The surface this nanobody covers is mostly helical, with a loop at its edge that displays histidine, proline and alanine in a row. It belongs to a bacterial MIP18 family-like domain-containing protein.

Target sequence: MINTETVLKALEDVVDPELGYSVVELGLIYRVKVEGKRVEIDFTLTSFGCPLADLLTADIEAAVRSLHPAAEPVTTLVWDPPWGPERMNEEARLDLGYPV

Starting nanobody: EVQLVESGGRLVRTGGSLRLSCAASGRTSGIYYVGWFRQAPGKEREVVAAIYWSDGSPWHADFVKGRFTISRDNAKNTVYLQMNSLKPEDTAVYYCAAVARRSGGRTVTEYWGQGTQVTVSS

Co-folded model of the target and the binder:
């Protein structure tokens, strides 16, 4: 079943290789919209100019396709609102040296 | 680290049959499913059928319903696509692909074969 919950669960396995946390744990996923097999995902990066855009795009799309062979991921890199450390979960913030 | 090799593509006449094979090797324990995809000239690649690795459950796209059957030989890690009642619009390069976890991690990725040409003449 493809819905917002199953998509976010699959995205928990998409890991930022520099930080070691998933895109979900880092608060990088801004929007998920599911219309049948079409899955729209808006995501961001921790900084402008980060070289990981293509890698994370590919990994997000593969995670969505892991839910169903006919899944059609549509990913969009967005910058508004700007990402900040407050979007990370508590464990990531502690490990990376931010106040909880 | 999953390797996939397709075979069996050739020229057949309309109404004919053909079986494609996809041999999977390397680390196959992380595979979620193996699927057949096709791409005709000037068109986008489209999924044809898939088989889940855990329980062998098949899935087929509606446009091949009743004509194509995906199956798996567990002993040989080989996935088959039996194609019957072939039509000229089935002409395409057919690829097998695995959706699988990368070695040493939890991130999912796609592994692709090189493709095999199927041509259906009128």

Every structure and every effect on binding here is computed, not measured. Residues are numbered sequentially along each chain, not by an antibody scheme.

In the starting model, the binder's CDR1 loop meets target Arg65 and Ser66, CDR2 gathers around target Pro69, and CDR3 reaches target Asp13 and Asp59. All mutations are in the binder. Each mutant is built from and compared with the reference, the best design so far, and its mutations carry forward only if it becomes the new reference.

## Mutant 1: Tyr33 and Val108

Suppose we change Tyr33 to Phe and Val108 to Phe. Is that an upgrade for binding?

Result: No, a large predicted downgrade. Tyr33 lies against target Ser66, His68 and Pro69 and hydrogen-bonds to the backbone of Arg65, while binder Val108 touches target Ala62. The mutant has no reliable placement. Losing the tyrosine hydroxyl or crowding position 108 could each be responsible.

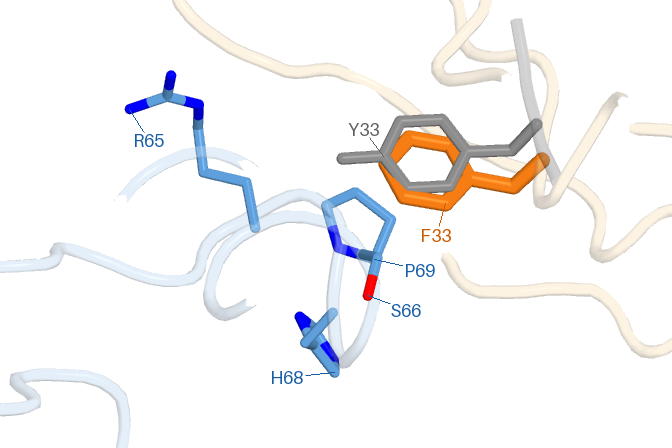
Tyr33 to Phe, with the old side chain gray, the new one orange, and target Arg65, Ser66, His68 and Pro69 blue. These views use one predicted model apiece and draw its polar contacts as dashes; the description keeps to bonds found in a majority of the models.

## Mutant 2: Tyr32 and Tyr52

Does changing Tyr32 to Arg and Tyr52 to Ile make the binder stickier?

Result: No, it is predicted to be less sticky. The two rings rest on target Ser66 and Pro69, respectively. Neither replacement offers a broad aromatic face, which may matter, but the mutant's position is too uncertain to show new contacts.

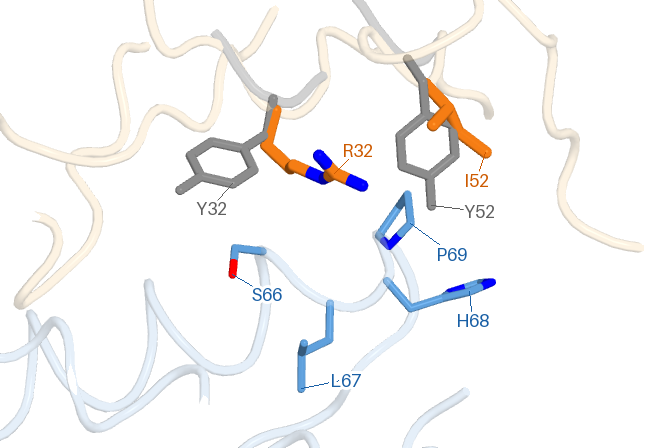
Tyr32 to Arg and Tyr52 to Ile, overlaid on the reference pose beside target Ser66 through Pro69.

## Mutant 3: Val99 and Thr107

Are Val99 to Gln and Thr107 to Ser harmful or helpful to the complex?

Result: Harmful, in the prediction. Val99 touches target Ser66, while Thr107 hydrogen-bonds to the backbone of target Asp13 and leans on Asp59. No dependable arrangement emerges for the mutant. Serine keeps a hydroxyl, so the longer glutamine is a plausible suspect, though it is not tested alone.

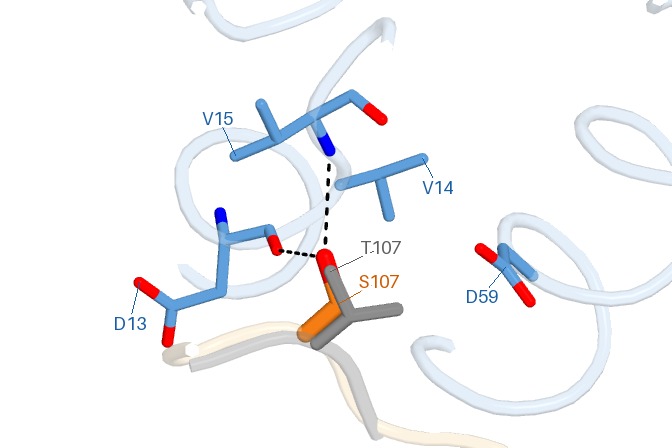
Thr107 to Ser near target Asp13, Val14, Val15 and Asp59.

## Mutant 4: Ala50

Does Ala50 to Ser improve affinity?

Result: No, predicted affinity drops sharply. The alanine methyl sits against target Pro69, and with serine the binder cannot be placed with confidence. A likely reason is that a hydroxyl in a snug, nonpolar spot gives up water without gaining a partner.

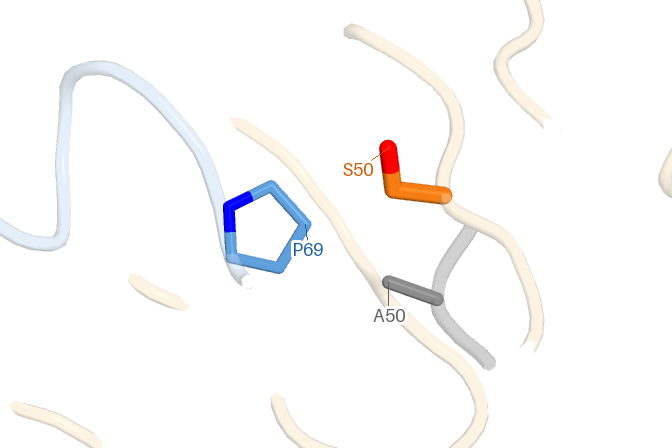
Ala50 to Ser beside target Pro69.

## Mutant 5: Trp59 and Val99

What should we expect Trp59 to His and Val99 to Tyr to do to binding?

Result: Probably weaken it greatly, the model says. Trp59 spans target His68, Pro69 and Ala70, and histidine would cover less of that loop. Tyrosine may also be too large for valine's place against target Ser66. The mutant's own contacts are unresolved.

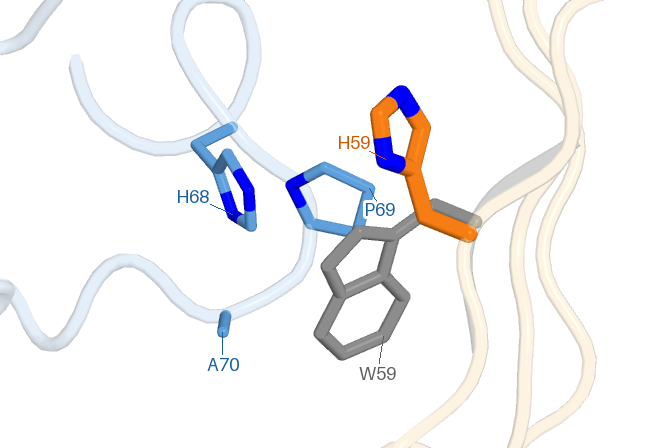
Trp59 to His, overlaid on the reference pose beside target His68, Pro69 and Ala70.

## Mutant 6: Tyr33 and Glu110

Would a mutant with Tyr33 to Leu and Glu110 to Lys bind more weakly than the reference, or more strongly?

Result: Far more weakly, by prediction. Both original residues engage target Arg65, Tyr33 through a hydrogen bond and Glu110 through a salt bridge. Leucine cannot make that bond, and lysine brings like charges together. Either could explain why no clear complex forms in the model.

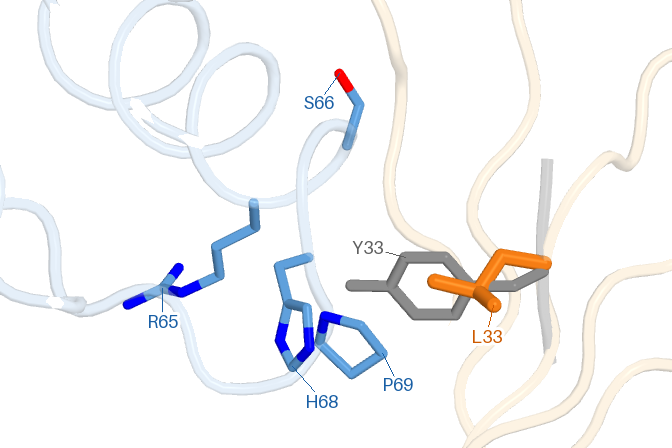
Tyr33 to Leu, overlaid on the reference pose beside target Arg65, Ser66, His68 and Pro69.

## Mutant 7: Ala50 and Arg102

Suppose we change Ala50 to Phe and Arg102 to Lys. Is that an upgrade?

Result: No, a large computed downgrade. The mutant's placement is unreliable, but phenylalanine probably overfills alanine's space against target Pro69. Lysine keeps the charge that Arg102 pairs with target Asp59, so it looks like the milder change.

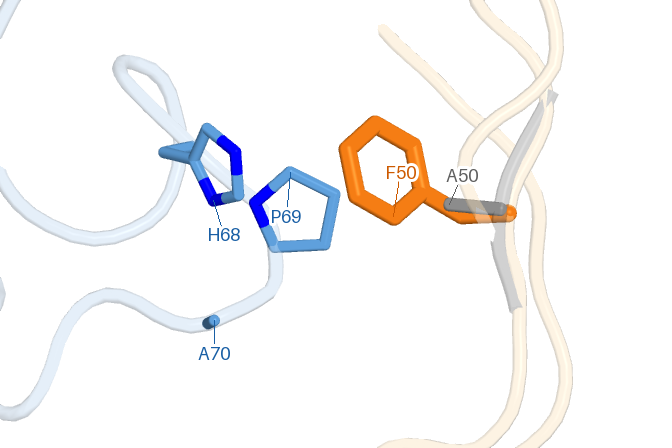
Ala50 to Phe, overlaid on the reference pose beside target His68, Pro69 and Ala70.

## Mutant 8: Tyr52 and Thr107

Do Tyr52 to Phe and Thr107 to Gly make the binder stickier?

Result: Yes, it is predicted to be stickier, and this becomes the reference. Phe52 keeps the contact with target Pro69 and adds His68. Gly107 gives up threonine's hydrogen bond and packing and only grazes target Asp13, while binder Val47 loses touch with target Ala70. Better ring packing or a more flexible CDR3 may outweigh those losses.

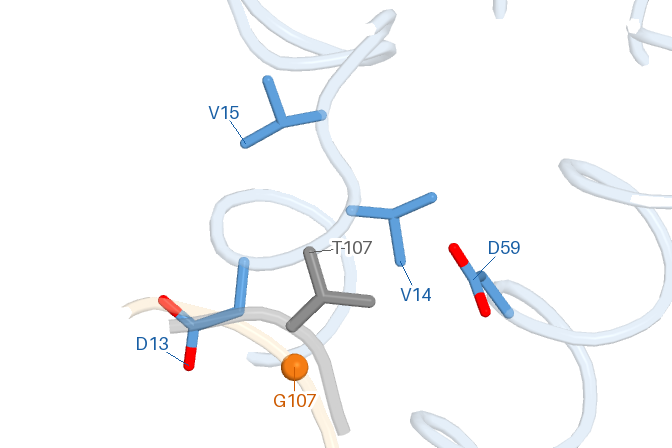
Thr107 to Gly near target Asp13, Val14, Val15 and Asp59.

## Mutant 9: Tyr32

Is Tyr32 to His harmful or helpful to the complex?

Result: Harmful, as modelled. Tyrosine rests on target Ser66, whereas histidine hydrogen-bonds to target Asp59 and the backbone of Asp13, with the binder docked differently. The new bonds apparently do not repay the loss of the original fit.

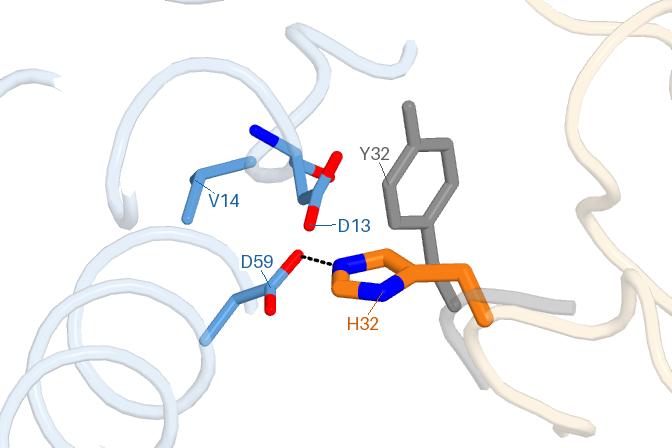
Tyr32 to His near target Asp13, Val14 and Asp59, with the old binder overlaid on the new pose.

## Mutant 10: Tyr33 and Trp59

Do Tyr33 to Ile and Trp59 to His improve affinity?

Result: No, computed affinity falls steeply. Both large rings press on target His68 and Pro69, and without them the model finds no convincing docking. Reduced coverage and the lost hydrogen bond to target Arg65 are likely contributors.

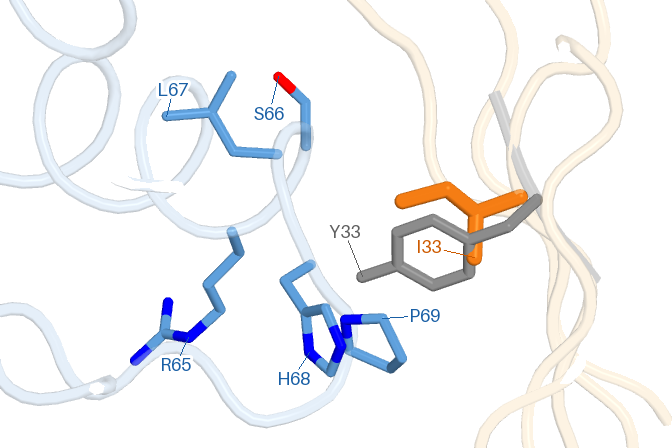
Tyr33 to Ile, overlaid on the reference pose beside target Arg65 through Pro69.

## Mutant 11: Phe52 and Arg101

What would Phe52 to Glu and Arg101 to Lys do to binding, if anything?

Result: They are expected to weaken it severely. In the reference, Phe52 covers target His68 and Pro69, and Arg101 forms a salt bridge with target Asp13. The mutant has no trustworthy pose. Lysine preserves its position's charge, so a carboxylate against the nonpolar proline seems the likelier problem.

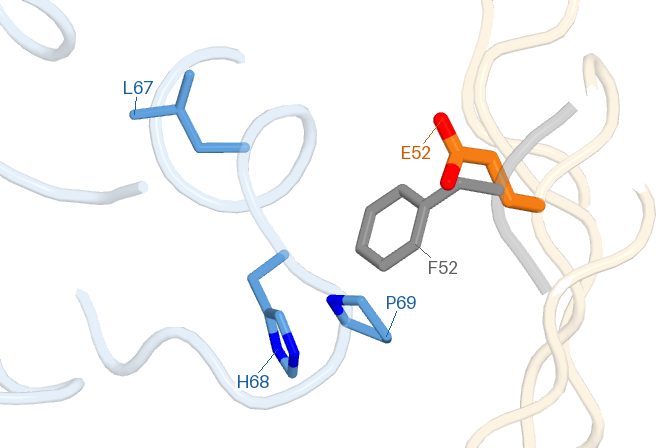
Phe52 to Glu beside target Leu67, His68 and Pro69.

## Mutant 12: Val99

Would the Val99 to Thr mutant bind more weakly than the reference, or more strongly?

Result: Probably neither; predicted binding is roughly equal, and valine stays. Threonine has nearly the same branched shape and touches target Ser66 just as valine does, suggesting that shape matters more than polarity here.

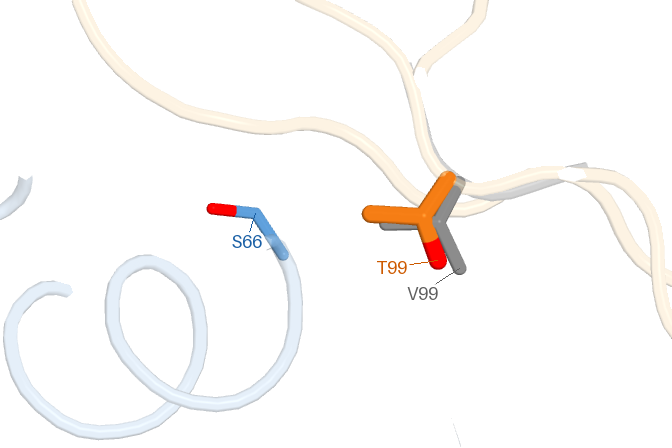
Val99 to Thr beside target Ser66.

## Mutant 13: Trp59 and Arg101

Suppose we change Trp59 to Thr and Arg101 to His. Is that an upgrade?

Result: No, a predicted downgrade. Thr59 hydrogen-bonds to target His68 and still touches Pro69, but no longer reaches Ala70. Binder Phe52 also loses its hold on that proline. His101 merely brushes target Asp13, so both thinner packing and a missing salt bridge may contribute.

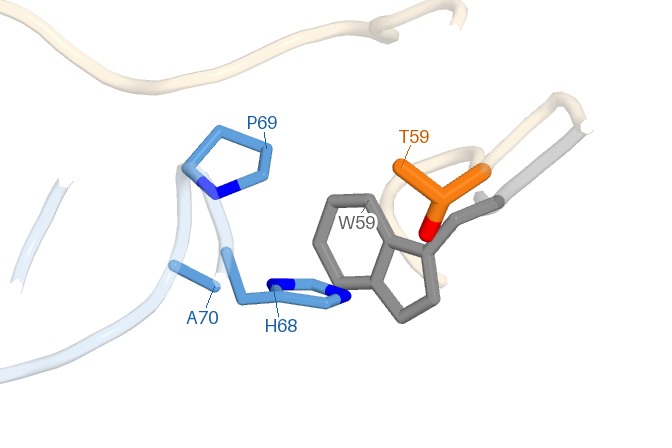
Trp59 to Thr beside target His68, Pro69 and Ala70.

## Mutant 14: Arg101 and Gly107

Do Arg101 to Lys and Gly107 to Ile make the binder stickier?

Result: No, less sticky in the model. Lysine retains the salt bridge to target Asp13, and isoleucine adds packing against target Asp13 and Ala63 where glycine made little contact. These contacts do not explain the decline.

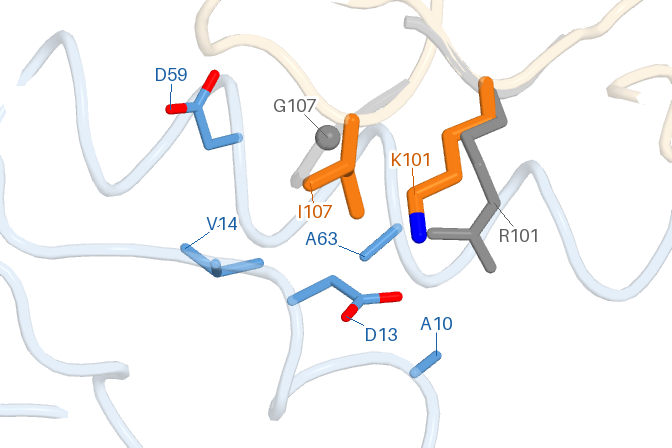
Gly107 to Ile and Arg101 to Lys near target Asp13, Asp59 and Ala63.

## Mutant 15: Arg106

Is Arg106 to His harmful or helpful to the complex?

Result: Helpful, by prediction, and His106 joins the reference. Arginine hydrogen-bonds to the backbone of target Glu12. Histidine bonds to target Asp13 instead, while still lying against Asp13 and Val15. The backbone of binder Gly107 also gains hydrogen bonding to that aspartate, suggesting that the shorter side chain lets CDR3 settle around it.

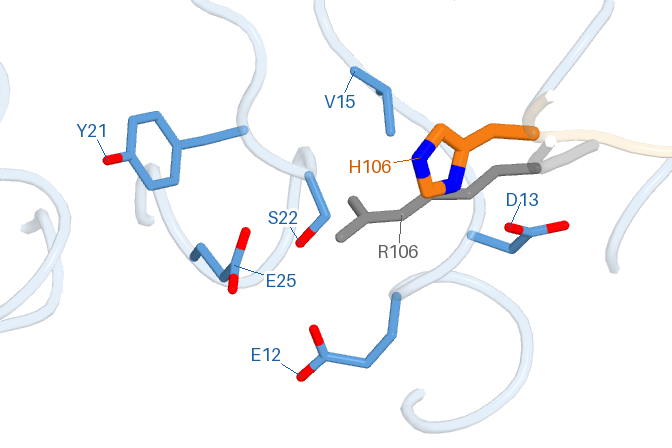
Arg106 to His near target Glu12, Asp13, Val15 and Glu25.

## Mutant 16: Phe52 and Gly107

Do Phe52 to Tyr and Gly107 to Ile improve affinity?

Result: No, modelled affinity drops a long way. Tyr52 trades packing on target His68 and Pro69 for a hydrogen bond to the backbone of Leu67, and binder Trp59 gains one to target His68. Ile107 touches target Asp13 and Ala63, but binder positions 106 and 107 both lose their hydrogen bonds to that aspartate. The new contacts seem a poor exchange for the old.

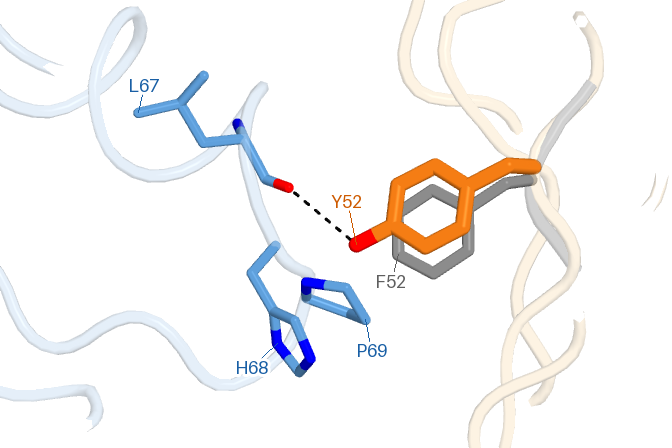
Phe52 to Tyr beside target Leu67, His68 and Pro69.

## Mutant 17: Thr109 and Glu110

What should we expect from Thr109 to Ser and Glu110 to Thr?

Result: Probably stronger binding, the model says, and both mutations enter the reference. Glu110 by now only skims target Arg65, and neither Thr109 nor the two replacements contact the target consistently. The benefit may be indirect, since binder Arg102 regains the salt bridge to target Asp59 seen in the starting design.

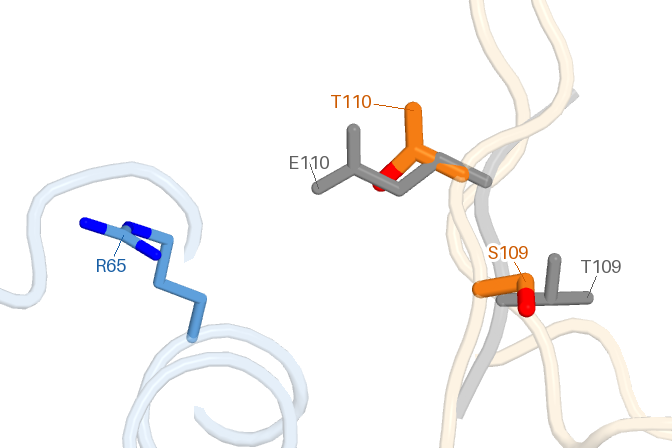
Glu110 to Thr and Thr109 to Ser, shown with target Arg65.

## Mutant 18: Tyr32

On this reference, would Tyr32 to His give weaker or stronger binding?

Result: Much weaker, according to the prediction. As in mutant 9, the binder shifts: histidine leaves tyrosine's place on target Ser66 to touch target Asp13 and hydrogen-bond to Asp59. Tyrosine appears to help hold the original orientation.

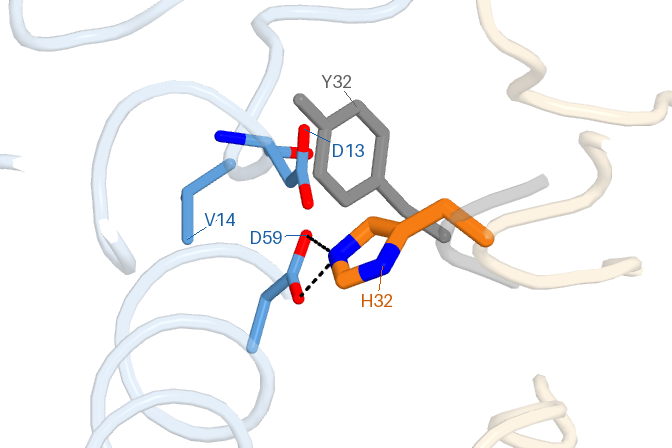
Tyr32 to His near target Asp13, Val14 and Asp59, with the old binder overlaid on the new pose.

## What this target wants

The best design is mutant 17, which carries Tyr52 to Phe, Arg106 to His, Thr107 to Gly, Thr109 to Ser and Glu110 to Thr. Its predicted binding is far better than the starting nanobody's, and its interface is modelled with confidence.

Final sequence: EVQLVESGGRLVRTGGSLRLSCAASGRTSGIYYVGWFRQAPGKEREVVAAIFWSDGSPWHADFVKGRFTISRDNAKNTVYLQMNSLKPEDTAVYYCAAVARRSGGHGVSTYWGQGTQVTVSS

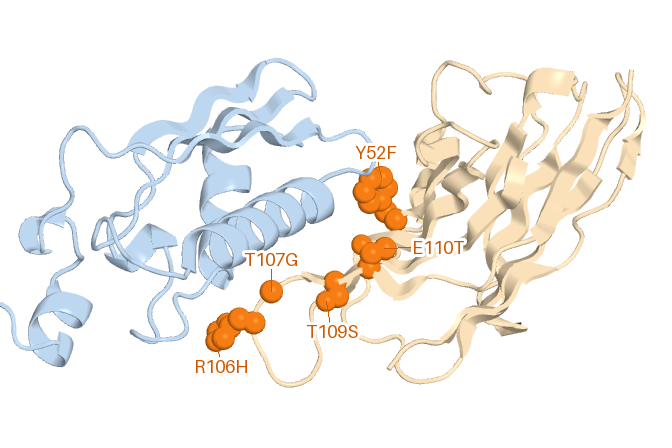
The final complex, with the target pale blue, the binder pale orange and the side chains that differ from the start as orange spheres.

Around target Ser66, His68 and Pro69, the predictions favor an aromatic cover made of binder Tyr32, Tyr33, Phe52 and Trp59, with Tyr33 also bonding to the backbone of target Arg65. They prefer a small, nonpolar alanine at binder position 50 and a compact valine or threonine at 99.

At the acidic patch, they favor binder Arg101 and Arg102 pairing with target Asp13 and Asp59, respectively, and binder His106 and the Gly107 backbone hydrogen-bonding to target Asp13. An acid at binder position 110 appears unnecessary.

The clearest things to avoid in the binder are serine at 50 and histidine at 32, each tested alone. Paired mutations also argue, less directly, against shrinking the aromatic residues, placing a charge at 52, or adding bulk at 50, 99, 107 or 108.